Student: The target is superoxide dismutase [Cu-Zn]: MKKLLVVLLAMLIVGCANDESAPENEEAYEVSATQQDHAPLRPTAVAEVVNTNYDQIGEANFYQDSQGKTVVHTKVEGLKPEGFHGYHIHENGVCEVDAEEGPFMSAGGHFSLSDHDHGHHTGDLPSLYVNEDGTAQATFMLDQFTPEQLLENDVSLIIHEGRDNFANIPDRYQSSESDAPGADEETRSTGDSGDRIGCGVVVAPE

The starting nanobody, numbered sequentially, is: QVQLVESGGGLVQAGGSLRLSCAASGSVTSNSRMGWYRQAPGKQRELVAAIGSRGKIYYADSVKGRFTLSRDNAKNTVYLQMNSLKPEDTAVYYCNVLLRRSYWGQGTQVTVSS

The two are predicted to dock like this:
Amino acid sequence: MKKLLVVLLAMLIVGCANDESAPENEEAYEVSATQQDHAPLRPTAVAEVVNTNYDQIGEANFYQDSQGKTVVHTKVEGLKPEGFHGYHIHENGVCEVDAEEGPFMSAGGHFSLSDHDHGHHTGDLPSLYVNEDGTAQATFMLDQFTPEQLLENDVSLIIHEGRDNFANIPDRYQSSESDAPGADEETRSTGDSGDRIGCGVVVAPE
Amino acid sequence: QVQLVESGGGLVQAGGSLRLSCAASGSVTSNSRMGWYRQAPGKQRELVAAIGSRGKIYYADSVKGRFTLSRDNAKNTVYLQMNSLKPEDTAVYYCNVLLRRSYWGQGTQVTVSS
């Protein structure tokens, strides 16, 4: 009689242990998702992004992780068209819509920590994907720069209208502007990303 | 908070000069990005001049060679020396401080008569 009760108790314990973790985990996940913006993170640098009408369309936040790598979190809206957009740090900390050469052109070229290295730019970020509703949100982990280096160099963020080809042009192609196959000077400088549609000066947080 | 006190606007004949000043207080430091924007009636607000956190100065092409931006770090004040003024320079001039976001003064009117 006591051995049968122990077996029934063991079966009840096994049954209870069977399903107990999943509901709590899903509630924890739902609470975490609801509260993902709950604690203020302290970025080391920030940029408030404006469009070509000087409307604020969002922001980028620059963090440094425990290994000294840079984390860039970007959240913007009101962009077109849907798809990938070139996303770069530029050498001048200025967002001028009425610049003589066009919107945000006074931000200059792509930021680089070495004036003698033209092969790759420190400020060339992964492209930003713009959703059909005009929103974009992305997080990048990078090791090309620290947030402090951005602040020291007085730089800006630029979102471009077009795609960035990263100057990855095979030698089987040749520009009419070049005597050599592969990427020409403009492509190596700009990635052919087109017009500048968003700009933010990188500053220390408040 | 940030407080911006602008002064120095007014009426001037073409070819004349004005000096705008903007005194900043609150959380503004000598490393804060400061500058001047202007807005003429029916136009979009445009950059005139700005000084970056490292002291690099940017000018709109329309004012290069005529306007000079300077900063007095001891007073947290920026100055815009406006020379060779043209009727096209007529606008409300706004002081700007950029921290996480822009802070604006109330504006000072500059009117250049022909």

Tutor: All structures and changes in binding here come from computation, not measurement.

Student: Binder Gly52 grazes target Asp154. Is predicted binding enhanced by G52R?

Tutor: No, greatly diminished, with no reliable pose. There may be too little room for arginine.

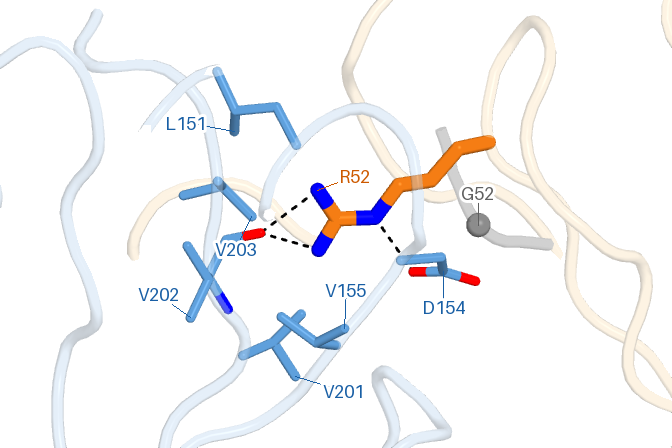
G52R near target Leu151 and Asp154, with the old residue gray, the new orange and the target's blue. Throughout, dashed lines are the polar contacts of just the one model drawn; the text goes by what most predictions agree on, which may be fewer bonds.

Student: Binder Lys56 hydrogen-bonds to target Asn92, while binder Tyr58 bonds to target Gly93 and Asp154 and rests against Asn92 and Val94. Do G52A, K56S and Y58H together weaken binding?

Tutor: Yes, it is predicted to be weaker. No convincing pose emerges; disrupted hydrogen bonds may contribute.

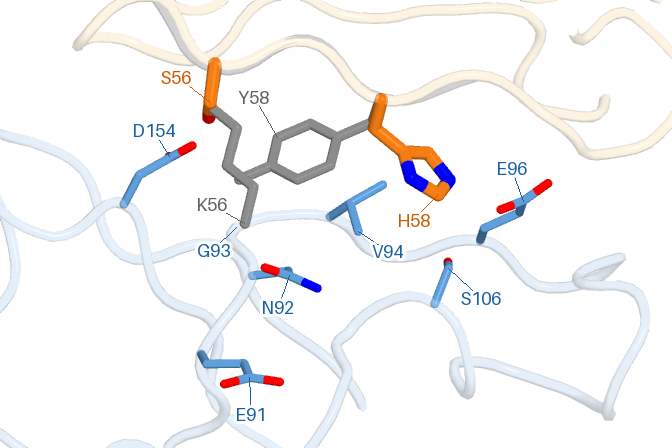
Y58H and K56S overlaid on the earlier pose, near target Asn92, Gly93 and Asp154.

Student: Binder Ser53 brushes target Leu151 and Asp154; binder Leu98 sits against target Val201 and Val203. Is a design with S53H, Y58M and L98D better, worse or the same as the running best?

Tutor: Far worse in the predictions, without a dependable pose. Putting charge against valines is one plausible cause.

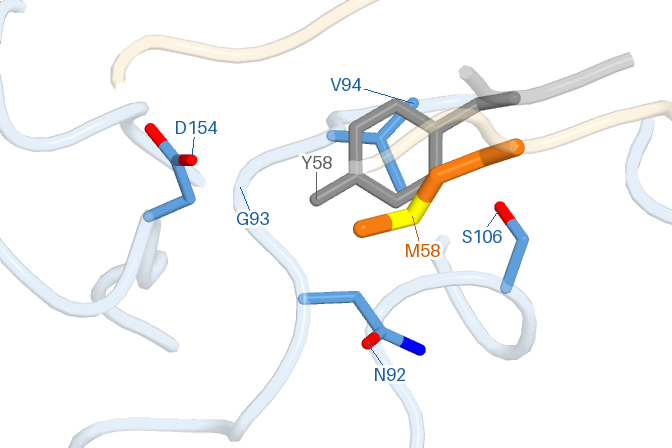
Y58M near target Gly93, Val94 and Asp154.

Student: Binder Asn31 has no steady contact, and binder Arg54 bonds to target Glu152's backbone. Does the nanobody bind better with N31L, R54Y and Y58N?

Tutor: Yes, predicted binding is far better, making this the running best. Binder Tyr54 hydrogen-bonds to target Glu148 and lies against it, Leu151 and Glu152. Binder Asn58 keeps target Val94 and the Asp154 bond, while binder Leu31 skims target Ala204. Binder Lys56 gains a bond to target Asn153's backbone. Tyrosine's ring and hydroxyl may suit that partly greasy, partly acidic helix, but no mutation can be credited alone.

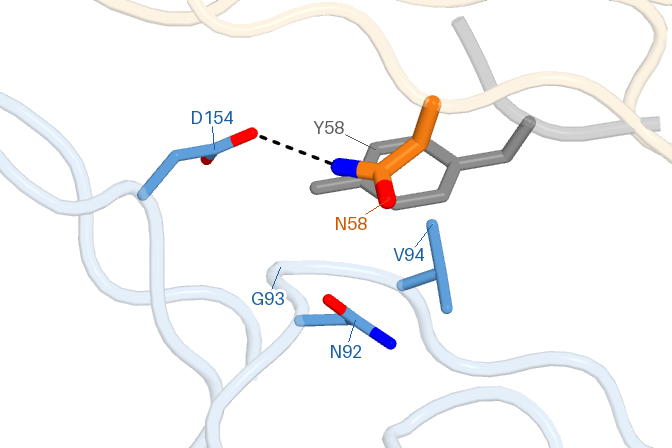
Y58N near target Val94 and Asp154.

Student: Binder Ser53 now lightly touches target Leu151 and Ala204. Would I regret ordering S53I?

Tutor: Probably; predicted binding gets much worse, and the pose is uncertain. Branched isoleucine may crowd this spot.

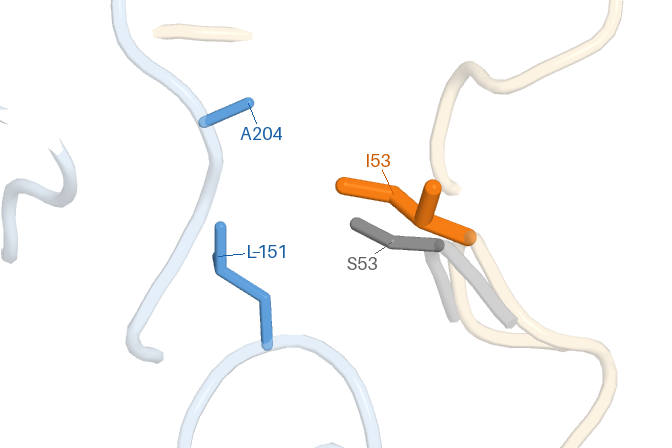
S53I near target Leu151 and Ala204.

Student: What does L98I, against target Val201 and Val203, do to predicted binding?

Tutor: Decline. It is large, leaving no trustworthy pose. Isoleucine is similarly greasy, so shape probably matters.

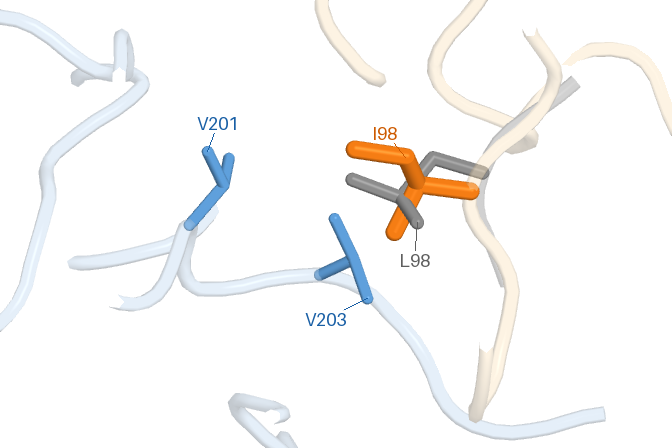
L98I beside target Val201 and Val203.

Student: Binder Leu99 leans on target Glu206. Is binding enhanced by L99Q?

Tutor: Yes, predicted binding is enhanced, and L99Q joins the running best. Binder Gln99 contacts both target Pro205 and Glu206. A polar amide likely suits this acidic chain end better than leucine.

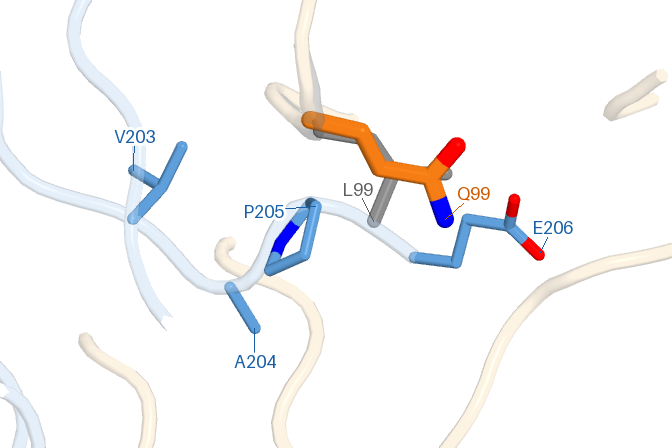
L99Q beside target Pro205 and Glu206.

Student: Binder Arg100 touches target Val46 and hydrogen-bonds to Asn61. Does R100F make a weaker binder?

Tutor: Yes, much weaker as modelled. Phenylalanine meets target Val46, Glu48 and Glu59 but loses the hydrogen bond. These acidic surroundings probably prefer a positive hydrogen-bond donor.

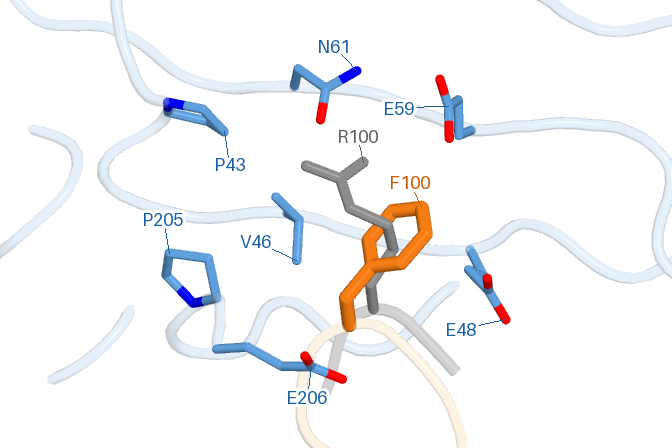
R100F among target Val46, Glu48, Glu59 and Asn61.

Student: Binder Ser32 grazes target Glu206, and binder Asn58 bonds to target Asp154. How does combining S32L, N58S and R100K compare with the running best?

Tutor: It is predicted to be far worse, and the pose changes. Binder Leu32 meets target Tyr54 and Cys95, binder Ser58 lacks steady contact, and binder Lys100 touches target Val201 and Val203 and salt-bridges Asp154. These contacts apparently cannot replace the old ones.

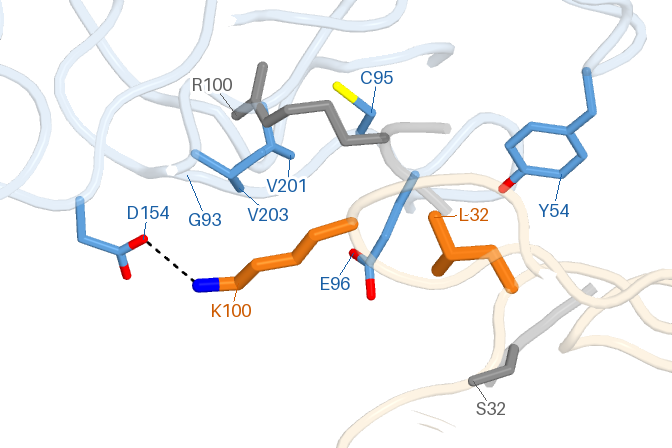
R100K and S32L near target Asp154 and Tyr54, with the old binder overlaid on the new pose.

Student: Binder Tyr54 holds the target's helix, Gln99 its tail, and Arg100 its strands. Is binding better with Y54R, Q99R and R100V?

Tutor: No, it is computed to be far worse, with no reliable pose. Losing the hydrogen bonds to target Glu148 and Asn61 may contribute.

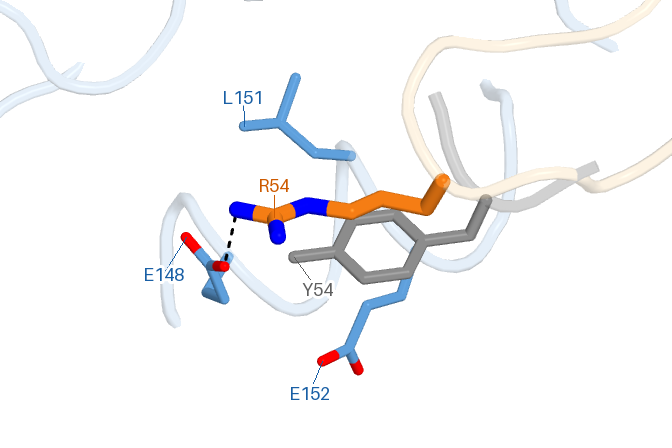
Y54R beside target Glu148, Leu151 and Glu152.

Student: Binder Lys56 hydrogen-bonds to target Glu91, Asn92 and Asn153. Would I regret ordering K56Y with N58S and L98Y, which sit by target Asp154 and Val201 respectively?

Tutor: Probably; expected binding falls sharply, and no clear pose appears. Lost hydrogen bonds or crowding could be responsible.

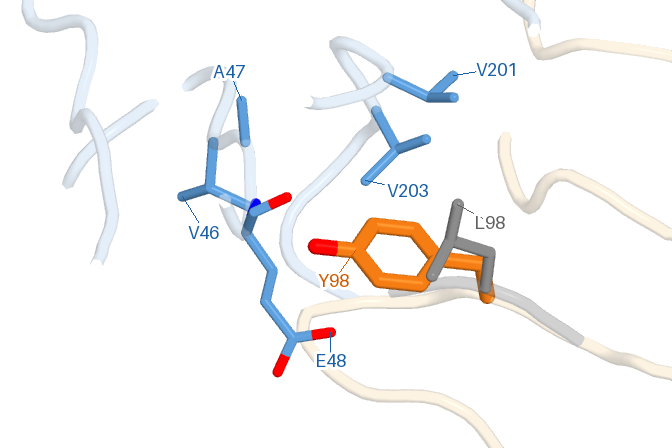
L98Y overlaid on the earlier pose, near target Val201 and Val203.

Student: Binder Gln99 contacts target Pro205 and Glu206. Describe the predicted binding consequence of Q99N.

Tutor: None. Asparagine keeps both contacts, though binder Arg100 loses target Val46. Either amide seems to serve about equally, and the running best keeps glutamine.

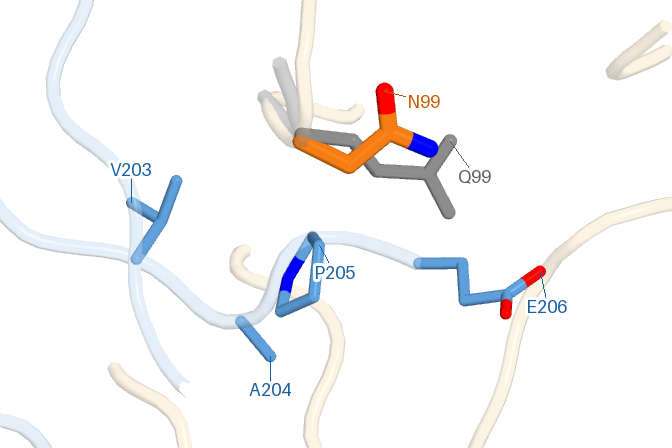
Q99N beside target Pro205 and Glu206.

Student: Binder Asn58 touches target Val94 and bonds to Asp154. Does N58T enhance binding?

Tutor: No, predicted binding is diminished. Threonine only brushes target Asp154, and binder Leu47 loses target Glu96. The hydroxyl may not reach where the amide does.

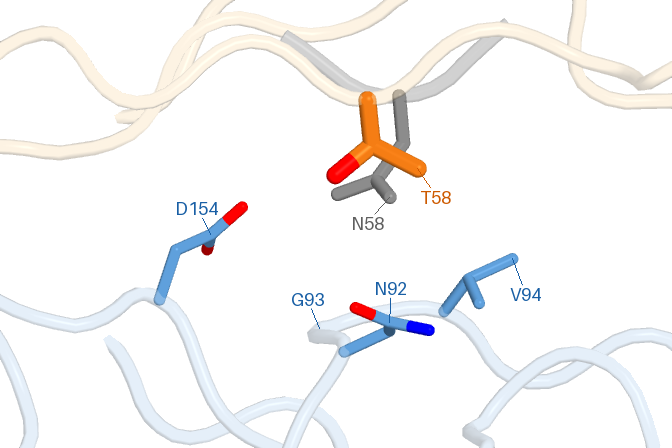
N58T near target Val94 and Asp154.

Student: Binder Gly52, Gln99 and Arg100 adjoin target Asp154, Glu206 and Asn61, respectively. Do G52H, Q99Y and R100V weaken binding?

Tutor: Yes, greatly in the predictions, leaving the pose unresolved. Histidine's bulk and valine's inability to replace arginine's hydrogen bond are both suspects.

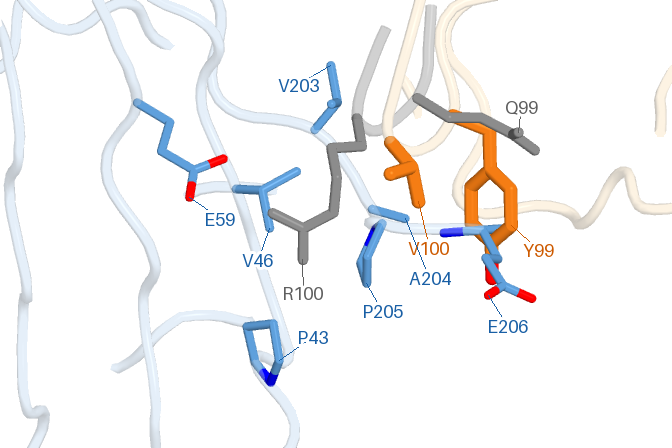
R100V and Q99Y overlaid on the earlier pose, near target Val46 and Glu206.

Student: Binder Arg33 salt-bridges target Asp154, bonds to Gly93's backbone and lies across Val201 and Val203. Is a design with R33W, Q99F and R100N better, worse or the same?

Tutor: Far worse as modelled, with no credible pose. Tryptophan cannot form that salt bridge, though the other mutations may matter too.

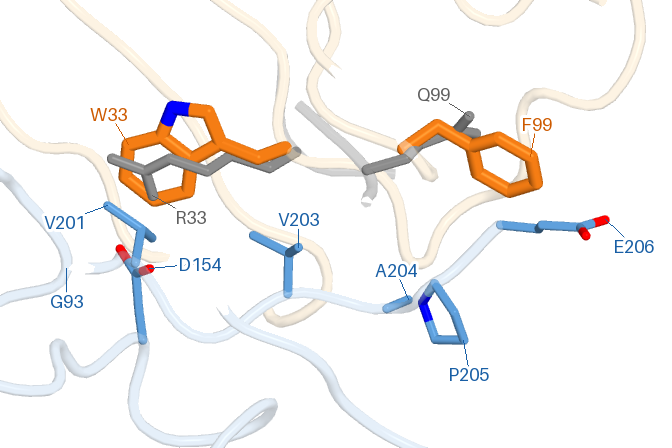
R33W and Q99F overlaid on the earlier pose, near target Asp154 and Glu206.

Student: Binder Thr29 skims target Glu206. Does the nanobody bind better with T29Y, R33L and Q99G?

Tutor: No, predicted binding is far worse. In an altered pose, binder Leu33 meets the target's Tyr54, while binder Tyr29 and Gly99 have no steady partners. Removing arginine may release an anchor.

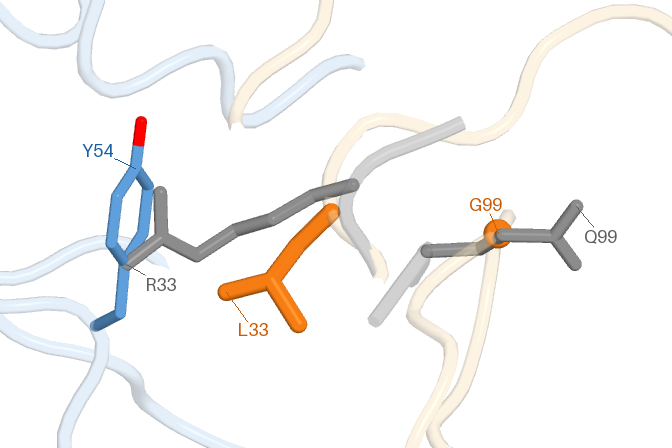
R33L and Q99G with target Tyr54, the old binder overlaid on the new pose.

Student: Binder Leu98 rests on target Val201 and Val203. Is L98F something I'd regret ordering?

Tutor: Probably; computed binding drops steeply, without a dependable pose. As with isoleucine, being hydrophobic seems insufficient without leucine's shape.

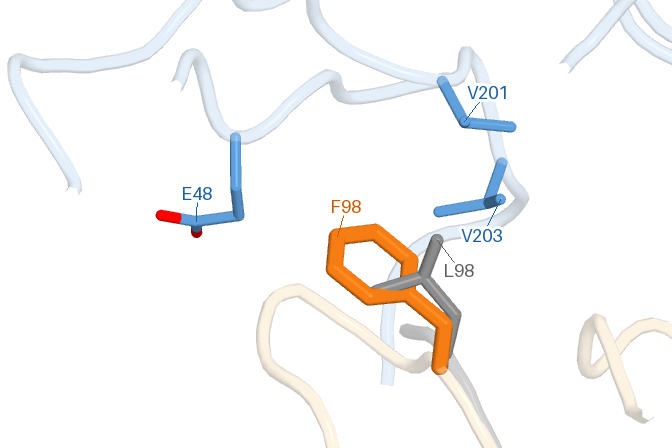
L98F near target Glu48, Val201 and Val203.

Student: Binder Ser27 grazes target Glu206, while binder Arg33 and Arg100 hold target Asp154 and Asn61. What is the predicted effect of S27I, R33A and R100H?

Tutor: Decline. It is a large one, with no reliable pose, plausibly because both arginines are gone.

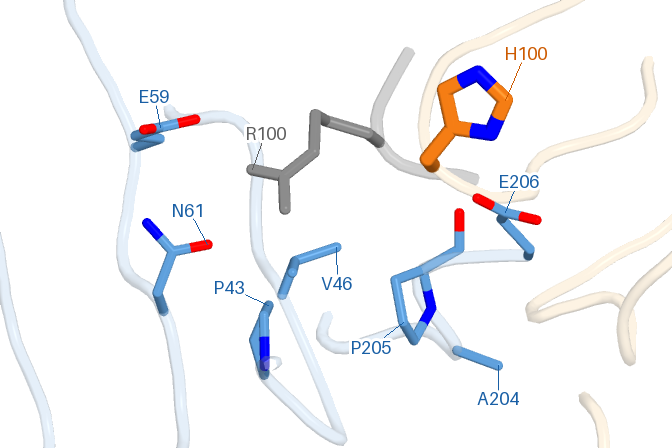
R100H overlaid on the earlier pose, near target Val46, Glu59 and Asn61.

Student: Which design is best overall?

Tutor: The one carrying N31L, R54Y, Y58N and L99Q. It is predicted to bind far better than the start, with moderate confidence in its interface: QVQLVESGGGLVQAGGSLRLSCAASGSVTSLSRMGWYRQAPGKQRELVAAIGSYGKINYADSVKGRFTLSRDNAKNTVYLQMNSLKPEDTAVYYCNVLQRRSYWGQGTQVTVSS

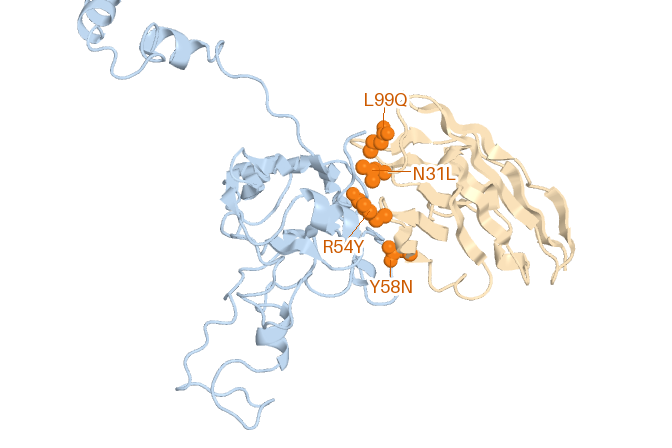
The final complex, with the target pale blue, the binder pale orange and mutated side chains as orange spheres.

Student: What does this target want from a binder?

Tutor: The predictions favor hydrogen-bonding side chains around a small hydrophobic contact. Single mutations support binder Leu98 against target Val201 and Val203, binder Asn58 reaching target Asp154, binder Arg100 at target Asn61, and an amide at binder position 99 beside the acidic tail. The binder's Arg33 salt bridge, Tyr54 helix contact and Lys56 hydrogen bonds also look valuable, although those positions change only in combinations.

On the binder, the predictions argue against bulk at positions 52 and 53, threonine at 58, phenylalanine at 100, and even similarly greasy replacements for Leu98.